Designing a minibinder against a YlbF family regulator

A tyrosine flanked by methionines and glutamines is the landmark of this site, a mostly helical surface on a YlbF family regulator from Planctomycetota. The binder was a 66-residue miniprotein with three helices. Every structure and change in binding described here was a computer prediction, not an experimental observation.

Target sequence: MATKQEIMDAATKLGKLIADNPVGQKLEDAIKKLESDLDAQRAMNDYQRVIQALSEKEAAGQPIEVEEKQKLQTLQNAVMHNLTLQQFQIAQMDYLDLMREVDQVVSAQSTGQQAVSDAAQPAPAASPLINPNMM

Starting binder: MKISARYAIIVEILIIFFLLSEDGDDEAEEIFEEFVELVEDEDEREAYREAVERARKLKKFLRRIS

Predicted starting complex, target first:
């Protein structure tokens, strides 16, 4: 009979393996680059601030001007084409794929199933992509 | 302190990618909502849920003016 503590110890070991493999390292590197890239951070901040301000203007009954829409499109393009943000998006997608595969294996083992057939494949579990307590 | 700043940056970029995602993009919305459930501190989790709801309203706004 496995104890709860043995389950938590195995989860800890799994977490360390995820952090130490290339997918985990790629995500960590993308986060570190983002933390040091003030231009990327500024682009994100500017985009969000303008969206919020225009949303509040609309809520107050004021129309959104063409110039304001053009500014928002410019900020959106700056975010969409920022290489640091793209690197993070790619790394996060790869991390999500790994976590989904891990969850499928764990689910299969805990239910006693050996392999998932195409006809009976379970839905992806809601697995965390980023754990703030681990970062 | 550094962990807290990293958390804030990660939240910001998750909001950005959610706002940029297409309508009905289940993966982007699922990622956003899943992150909220990872936050163990109750005060932070509630604040993050409010940020998620604000982001949903902002996404609807963006679609209306496009």
């Amino acid at each position: 009979m496995a104890t709860k503590q043995e389950i938590m110890d195995a989860a800890t070991k799994l977490g360390k393996l995820i952090a130490d493999n290339p997918v985990g390292q790629k995500l960590e590197d993308a986060i570190k680059k983002l933390e040091s890239d003030l231009d990327a951070q500024r682009a994100m901040n500017d985009y969000q601030r303008v969206i919020q301000a225009l949303s509040e203007k609309e809520a107050a009954g004021q129309p959104i001007e063409v110039e304001e829409k053009q500014k928002l499109q410019t900020l959106q393009n700056a975010v969409m084409h920022n290489l640091t943000l793209q690197q993070f998006q790619i790394a996060q997608m790869d991390y999500l794929d790994l976590m989904r595969e891990v969850d499928q294996v764990v689910s299969a083992q805990s239910t006693g199933q050996q392999a998932v057939s195409d006809a009976a494949q379970p839905a992806p579990a809601a697995s965390p992509l980023i754990n703030p307590n681990m970062m | 302190m550094k962990i807290s700043a990293r958390y804030a940056i990660i939240v910001e970029i998750l909001i950005i990618f959610f706002l940029l995602s297409e309508d009905g993009d289940d993966e982007a919305e699922e990622i956003f909502e899943e992150f909220v459930e990872l936050v163990e501190d109750e005060d932070e989790r509630e604040a993050y849920r409010e940020a998620v709801e604000r982001a949903r309203k902002l996404k609807k706004f963006l679609r209306r003016i496009s």

At the start, binder helix 1 lay across the target's Y47 and the hydrophobic patch of L34, M44, L85 and F88. Helix 2 reached target L96 and R100, and helix 3 covered the stretch from I51 to I64. Each round applied a few swaps to the baseline, meaning the best design up to that point. Swaps always name binder residues.

Round 1. The swaps were E30Y in helix 2, and L58T and F61Y in helix 3. E30 had grazed target A125, L58 had rested on target I51 and Q52, and F61 had covered target L54, S55, E58 and I64. The variant underperformed in silico. Y30 reached target R100 and Y61 hydrogen-bonded to the backbone of target L54, but Y61 lost S55 and I64, and T58 only brushed I51. The new contacts probably could not repay the thinner packing of helix 3.

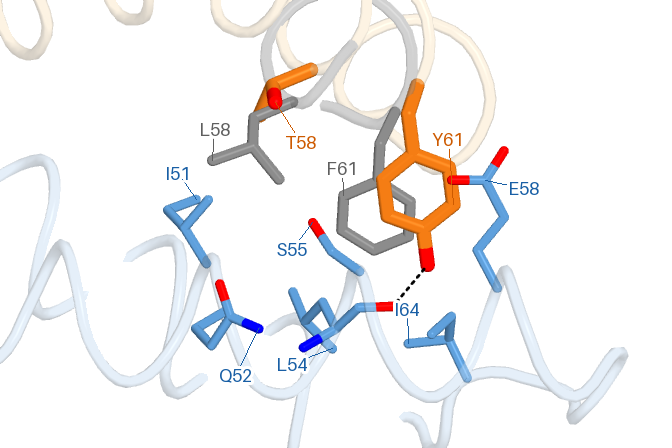
Binder swaps F61Y and L58T near target I51, Q52, L54 and E58, with old side chains in gray, new ones in orange and target residues in blue. The close-ups each come from a single predicted structure, whose polar contacts are dashed; some don't hold up in repeat predictions, and the text doesn't count them.

Round 2. Y7M changed a helix 1 residue with no stable target contact, while I65A shortened a helix 3 residue that skimmed target I64, K69 and L72. The predicted loss was large. The model could not place the binder reliably, and such faint original contacts did little to explain why.

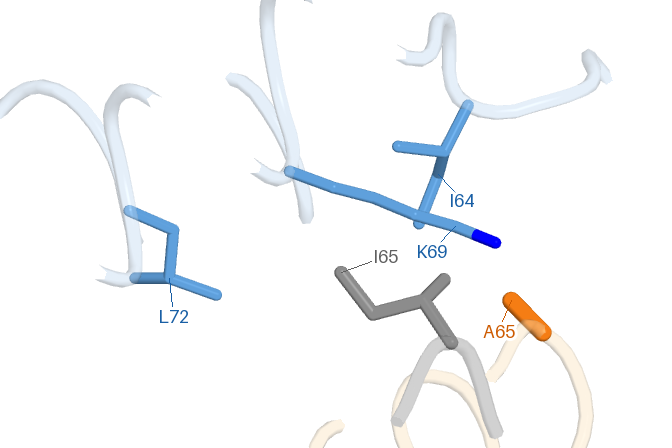
Binder swap I65A beside target I64, K69 and L72.

Round 3. I3F, in the opening loop, came with E12V and I15L in helix 1. I3 had no lasting partner, E12 had lain against target M44 and hydrogen-bonded to Q48, and I15 had grazed that same glutamine. By the model, this design was far less likely to bind. No dependable complex emerged. Valine cannot make a side-chain hydrogen bond and is a poorer helix former, so E12V was a plausible cause, though not an isolated one.

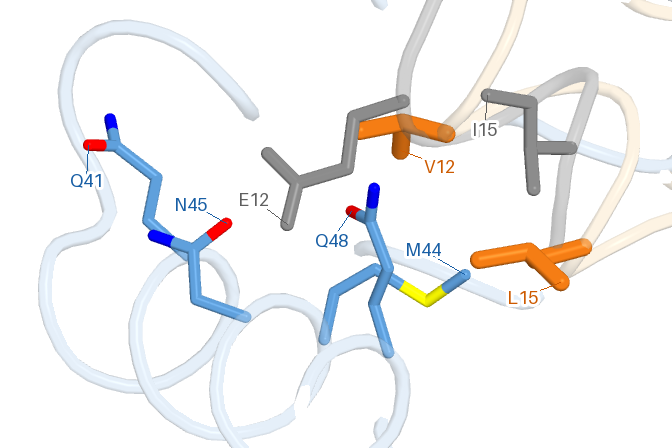
Binder swaps E12V and I15L with target Q41, M44, N45 and Q48.

Round 4. L19R put a charge where helix 1 had lightly touched target I51. E27D shortened a helix 2 glutamate that had leaned on target L96 and formed a salt bridge with R100. The pair underperformed badly in silico, leaving the binding mode uncertain. Aspartate may have been too short for the bridge, or arginine may have been unwelcome beside a hydrophobic residue.

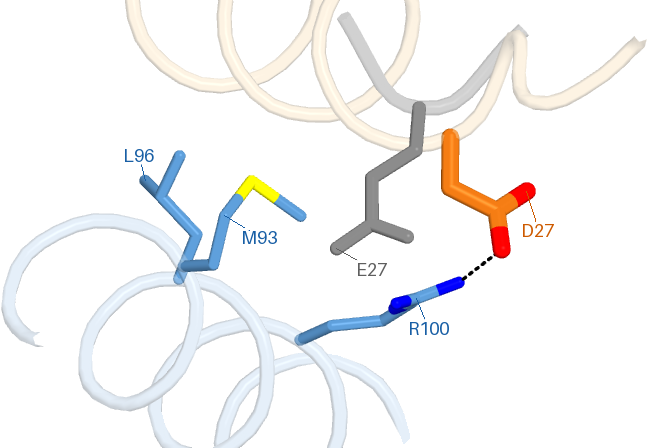
Binder swap E27D near target M93, L96 and R100.

Round 5. This round combined E12F, F35M and R54F, one in each helix. E12 had contacted target M44 and Q48, F35 had no regular partner, and R54 had just reached target Q52. A large predicted loss followed, with no trustworthy placement. As in round 3, position 12 had turned hydrophobic, which suggested that its amide-rich surroundings on the target preferred a polar partner.

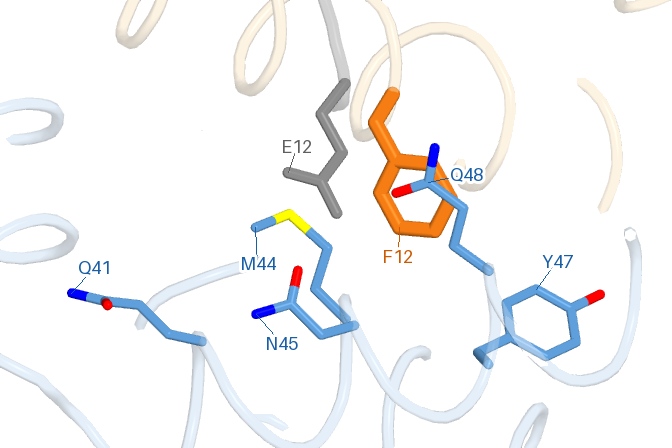
Binder swap E12F among target Q41, M44, N45, Y47 and Q48.

Round 6. The swaps were I3L, L19F and E30K. I3 had made no consistent contact, while L19 and E30 had brushed target I51 and A125, respectively. The model rated the result less likely to bind. F19 settled against target Y47 and I51, and L3 and K30 found no partners. However, the binder shifted, and its I13 and F17 both lost target L85. The larger ring may have gained contact at the edge by displacing the center.

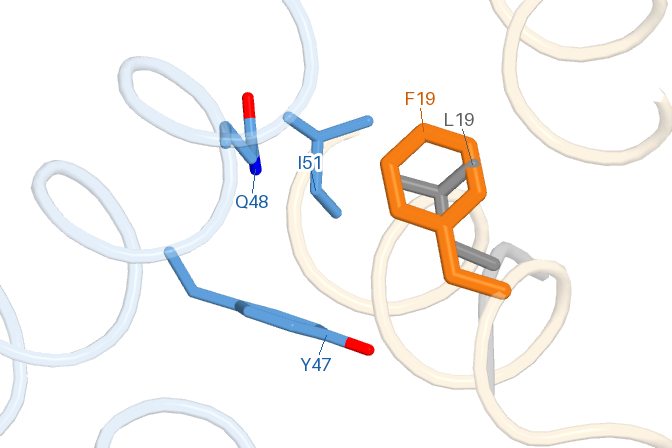
Binder swap L19F with target Y47, Q48 and I51.

Round 7. L20N made a helix 1 residue polar where it had nestled against target Y47, Q76 and M80. It came with L38M in helix 2, where the leucine had no stable contact. Predicted binding was essentially unchanged, so the baseline stayed. N20 hydrogen-bonded to target Y47 and Q76 and still touched M80, while M38 remained unengaged. As the binder moved, its I10, I16 and F17 picked up target F88, V79 and M80, respectively, and its I9 lost E35. Polar bonds and repacking apparently made up for the leucine.

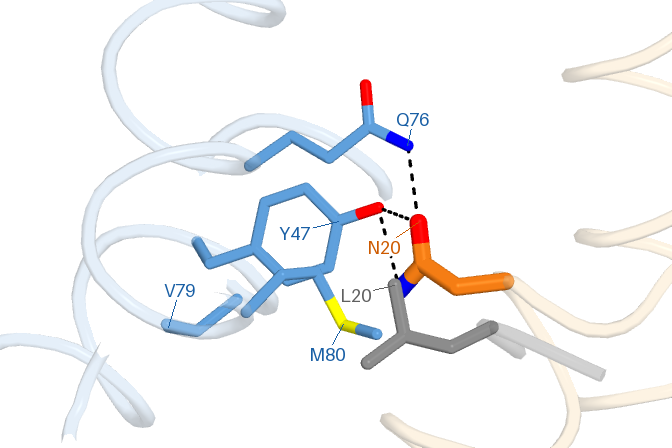
Binder swap L20N beside target Y47, Q76, V79 and M80.

Round 8. F35A and F61I removed two aromatic rings. F35 had not steadily engaged the target, whereas F61 had spanned target L54, S55, E58 and I64. In silico, the design underperformed by a wide margin and could not be positioned with confidence. Isoleucine probably could not cover the same broad surface, although alanine at 35 might also have loosened the binder's own fold.

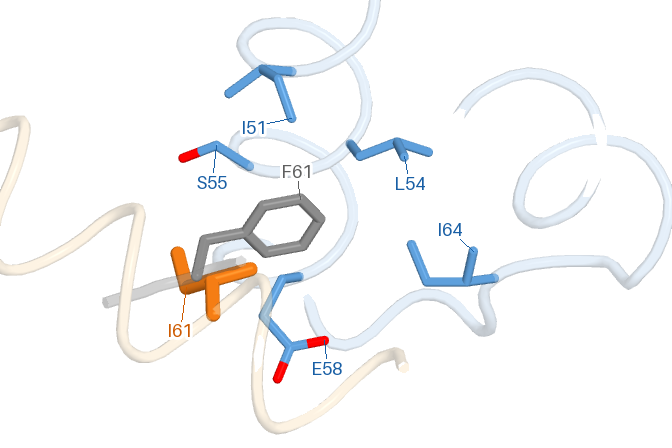
Binder swap F61I with target I51, L54, S55, E58 and I64.

Round 9. I13M, F61V and R64Y each changed an interface residue. I13 had sat among target L34, M44, L85 and F88, F61 had covered the patch around target L54, and R64 had paired with target E58. The outcome was a heavy predicted loss, without a credible complex. Flexible methionine, small valine and uncharged tyrosine each gave up something potentially useful, so the blame could not be assigned.

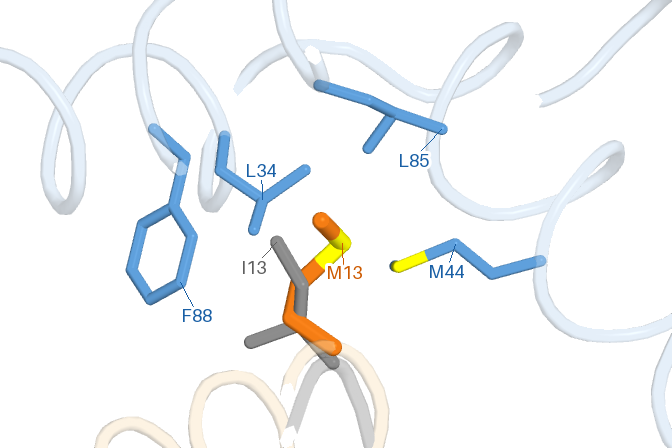
Binder swap I13M amid target L34, M44, L85 and F88.

Round 10. Three leucines changed through L14A, L19I and L58A. L14 had skimmed target Q92, L19 had skimmed I51, and L58 had pressed against I51 and Q52. This version was less likely to bind, by the model. A14 still grazed Q92, I19 lost its contact, and A58 kept only a faint touch on I51. The binder shifted, bringing its I10 onto target F88 and its I65 onto target I64 and K69. As in round 1, a smaller side chain at 58 seemed costly.

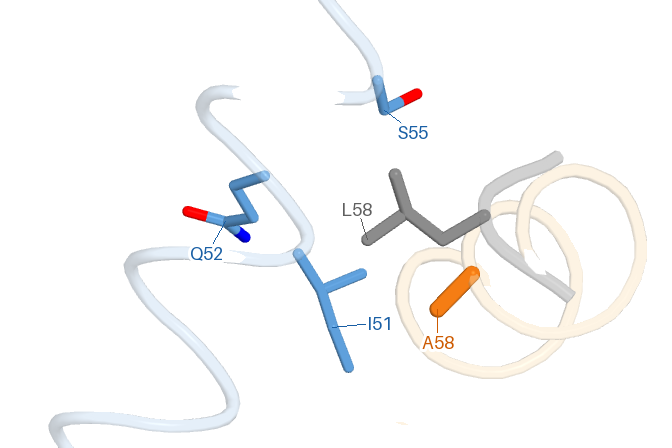
Binder swap L58A near target I51, Q52 and S55.

Round 11. I3P altered the unengaged opening loop, and I10T and I13L altered helix 1. I10 had grazed target I31, and I13 had occupied the central hydrophobic patch. The prediction was a loss. P3 found no partner, T10 brushed target F88, and L13 kept target L34, M44 and F88 but missed L85. Leucine branches farther from the backbone than isoleucine, so shape may have mattered here, though threonine also made the neighboring surface more polar.

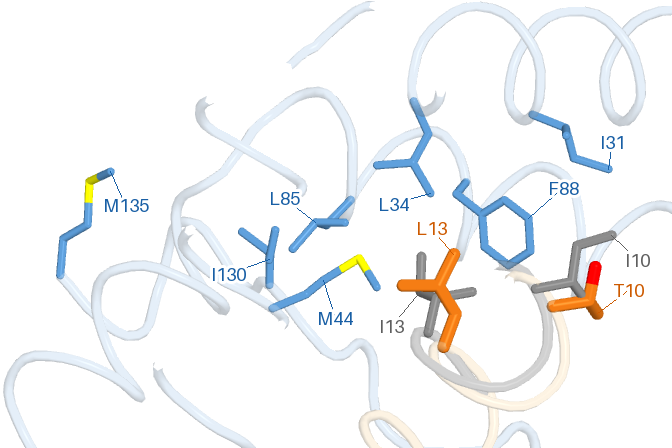
Binder swaps I13L and I10T with target I31, L34, M44, L85 and F88.

Round 12. D23F lay in the loop after helix 1, E33Q in helix 2 and V52L in helix 3. None of the original residues had a stable target contact. The design outperformed the baseline in silico and replaced it, carrying all three swaps forward. The new residues did not engage the target either, so contacts could not explain the gain. Removing two negative charges from an acidic binder, or steadying its fold, might have helped.

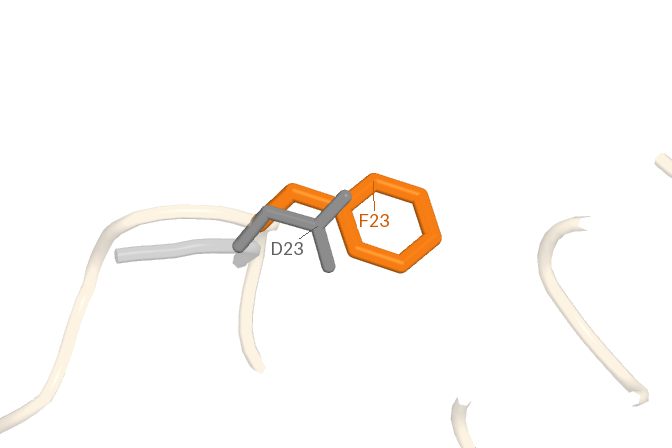
Binder swap D23F, with no target residue near enough to be drawn.

Round 13. L20A trimmed the leucine lying against target Y47, Q76 and M80, and E34R reversed a helix 2 charge that had grazed target L96. The model judged the variant much less likely to bind. R34 formed a salt bridge with target D103, but A20 held no contact. The binder moved, its E12 gaining packing against target Q48 and its I65 losing a backbone hydrogen bond to K69. Alanine offered neither leucine's bulk nor asparagine's hydrogen bonds, which likely contributed.

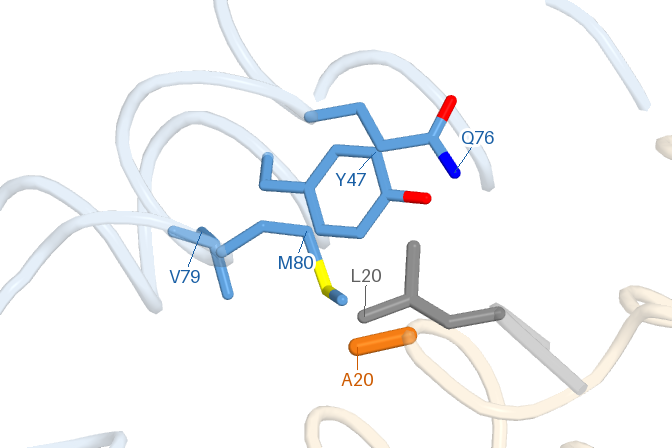
Binder swap L20A with target Y47, Q76, V79 and M80.

Round 14. I16F enlarged a helix 1 residue seated on target M44, Y47 and Q48. I31Q made a helix 2 residue polar where it had rested on target L96. Together they brought a steep predicted loss. F16 kept the same neighbors, while Q31 left L96 for R100. In the shifted complex, binder F35 and L38 reached target L96 and P124, but binder R6 lost its salt bridge to E28. Crowding at 16 or lost hydrophobic contact at 31 could have driven the move.

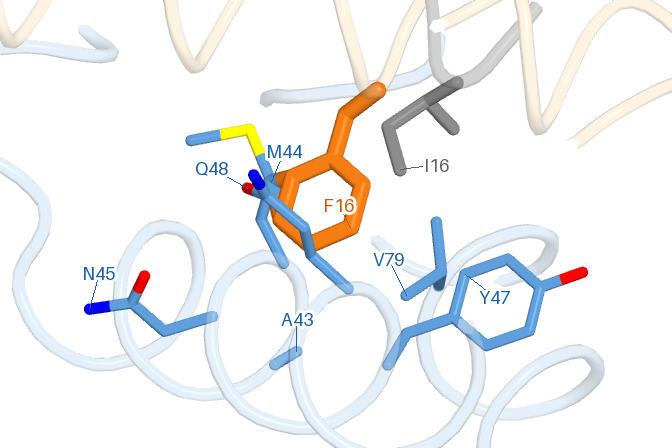
Binder swap I16F near target M44, Y47, Q48 and V79.

Round 15. The swaps were I15Y, L20R and I65N. I15 had brushed target Q48, L20 had filled the space by Y47, Q76 and M80, and I65 had made a backbone hydrogen bond to K69. The variant underperformed severely in silico, and no reliable arrangement was found. Long, charged arginine may have fitted poorly where compact, neutral asparagine had been tolerated, but the other swaps could also have hurt.

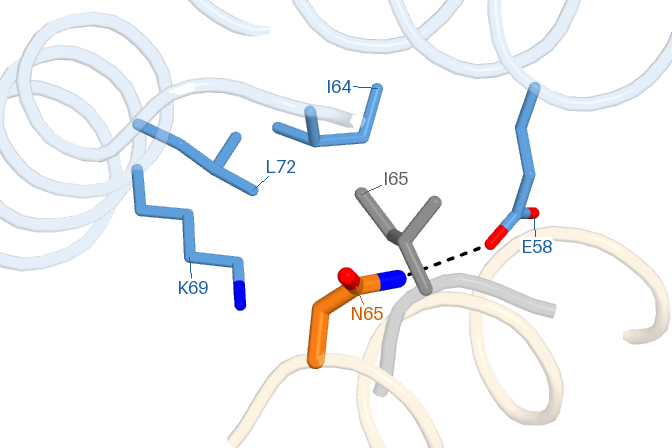
Binder swap I65N beside target E58, I64, K69 and L72.

Round 16. R6Q was paired with L20A, both in helix 1. R6 had formed salt bridges with target E28 and E35 while lying on target I31, and L20 had contacted Y47, Q76 and M80. Binding became far less likely, by the model, which gave no convincing complex. Glutamine cannot form salt bridges, so both ends of the helix probably lost their grip. Since L20A had already featured in a large loss, the cost of R6Q itself remained unknown.

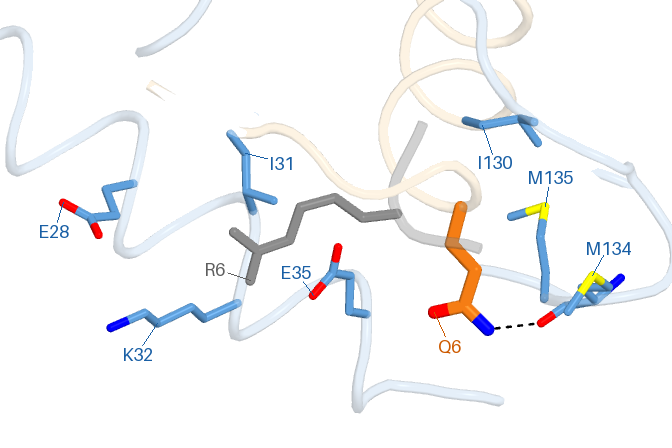
Binder swap R6Q with target E28, I31, K32 and E35.

Round 17. E34L replaced the helix 2 glutamate that skimmed target L96, and L58S replaced the helix 3 leucine on target I51 and Q52. This was a predicted loss. The binder shifted, its new L34 found no stable partner, and S58 only grazed I51. Threonine, alanine and serine at 58 had all thinned the same contact, strengthening the inference that this position needed hydrophobic reach.

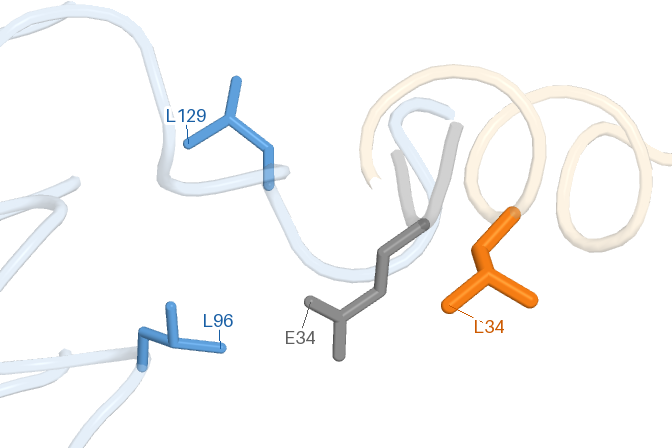
Binder swap E34L near target L96 and L129.

Round 18. E12Q and L38Q introduced glutamines into helices 1 and 2. In this baseline, E12 touched target M44 without a steady hydrogen bond, and L38 had no regular partner. The result was a predicted gain, and both swaps were kept. Q12 stayed on M44 and hydrogen-bonded to target N45 and Q48, while Q38 met target P128. Binder I65 lost its backbone bond to K69. An amide can both donate and accept hydrogen bonds, which probably suited the two target amides, though Q38 may have shared the credit.

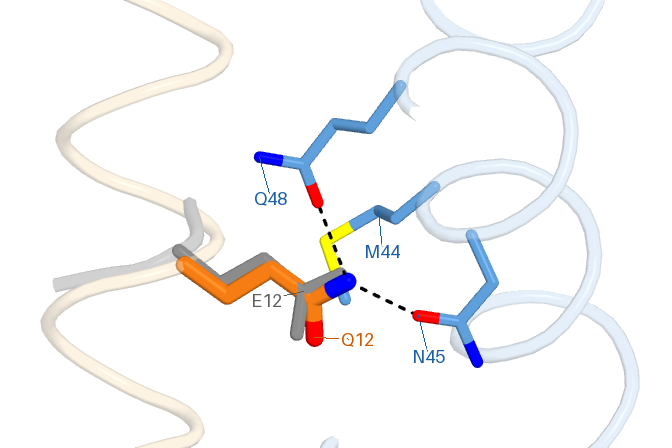
Binder swap E12Q with target M44, N45 and Q48.

The round 18 design was the best overall, carrying E12Q, D23F, E33Q, L38Q and V52L. It far outperformed the starting binder in silico, with a confidently modelled interface.

Final binder: MKISARYAIIVQILIIFFLLSEFGDDEAEEIFQEFVEQVEDEDEREAYREALERARKLKKFLRRIS

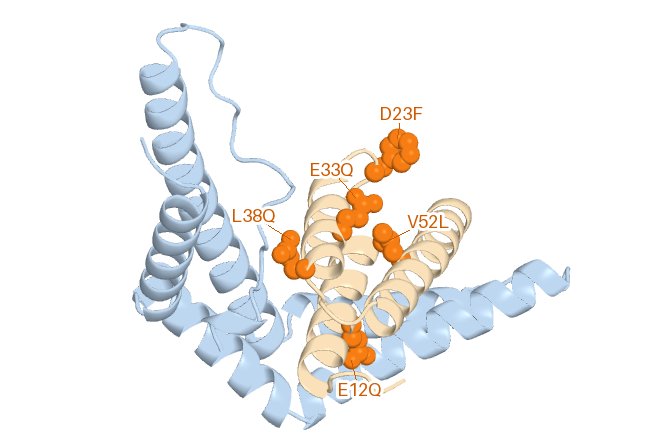
The whole final complex, with the target in pale blue, the binder in pale orange and side chains that differ from the start as orange spheres.

For this target, the predictions favored a closely fitted hydrophobic face on helix 1, with I9, I13, I16 and F17 covering target L34, M44, Y47, L85 and F88. Binder position 12 did best with glutamine facing target N45 and Q48. Position 20 accommodated either leucine for packing or asparagine for hydrogen bonding. On helix 3, they favored a full-sized hydrophobic residue at 58 and phenylalanine at 61. On helix 2, binder I31 covered target L96 and L129, while E34, F35 and Q38 met the target's loop from A125 to I130. Salt bridges framed the interface, joining binder R6 to target E28 and E35, binder E27 to R100, and binder R64 to E58.

The predictions disfavored designs with valine or phenylalanine at 12, alanine or arginine at 20, small residues at 58, or replacements at 13, 16 and 61. Designs that altered the salt-bridging residues also lost ground. Because swaps always came in groups, these were patterns rather than isolated effects, and a new contact often accompanied a predicted loss when existing ones were given up.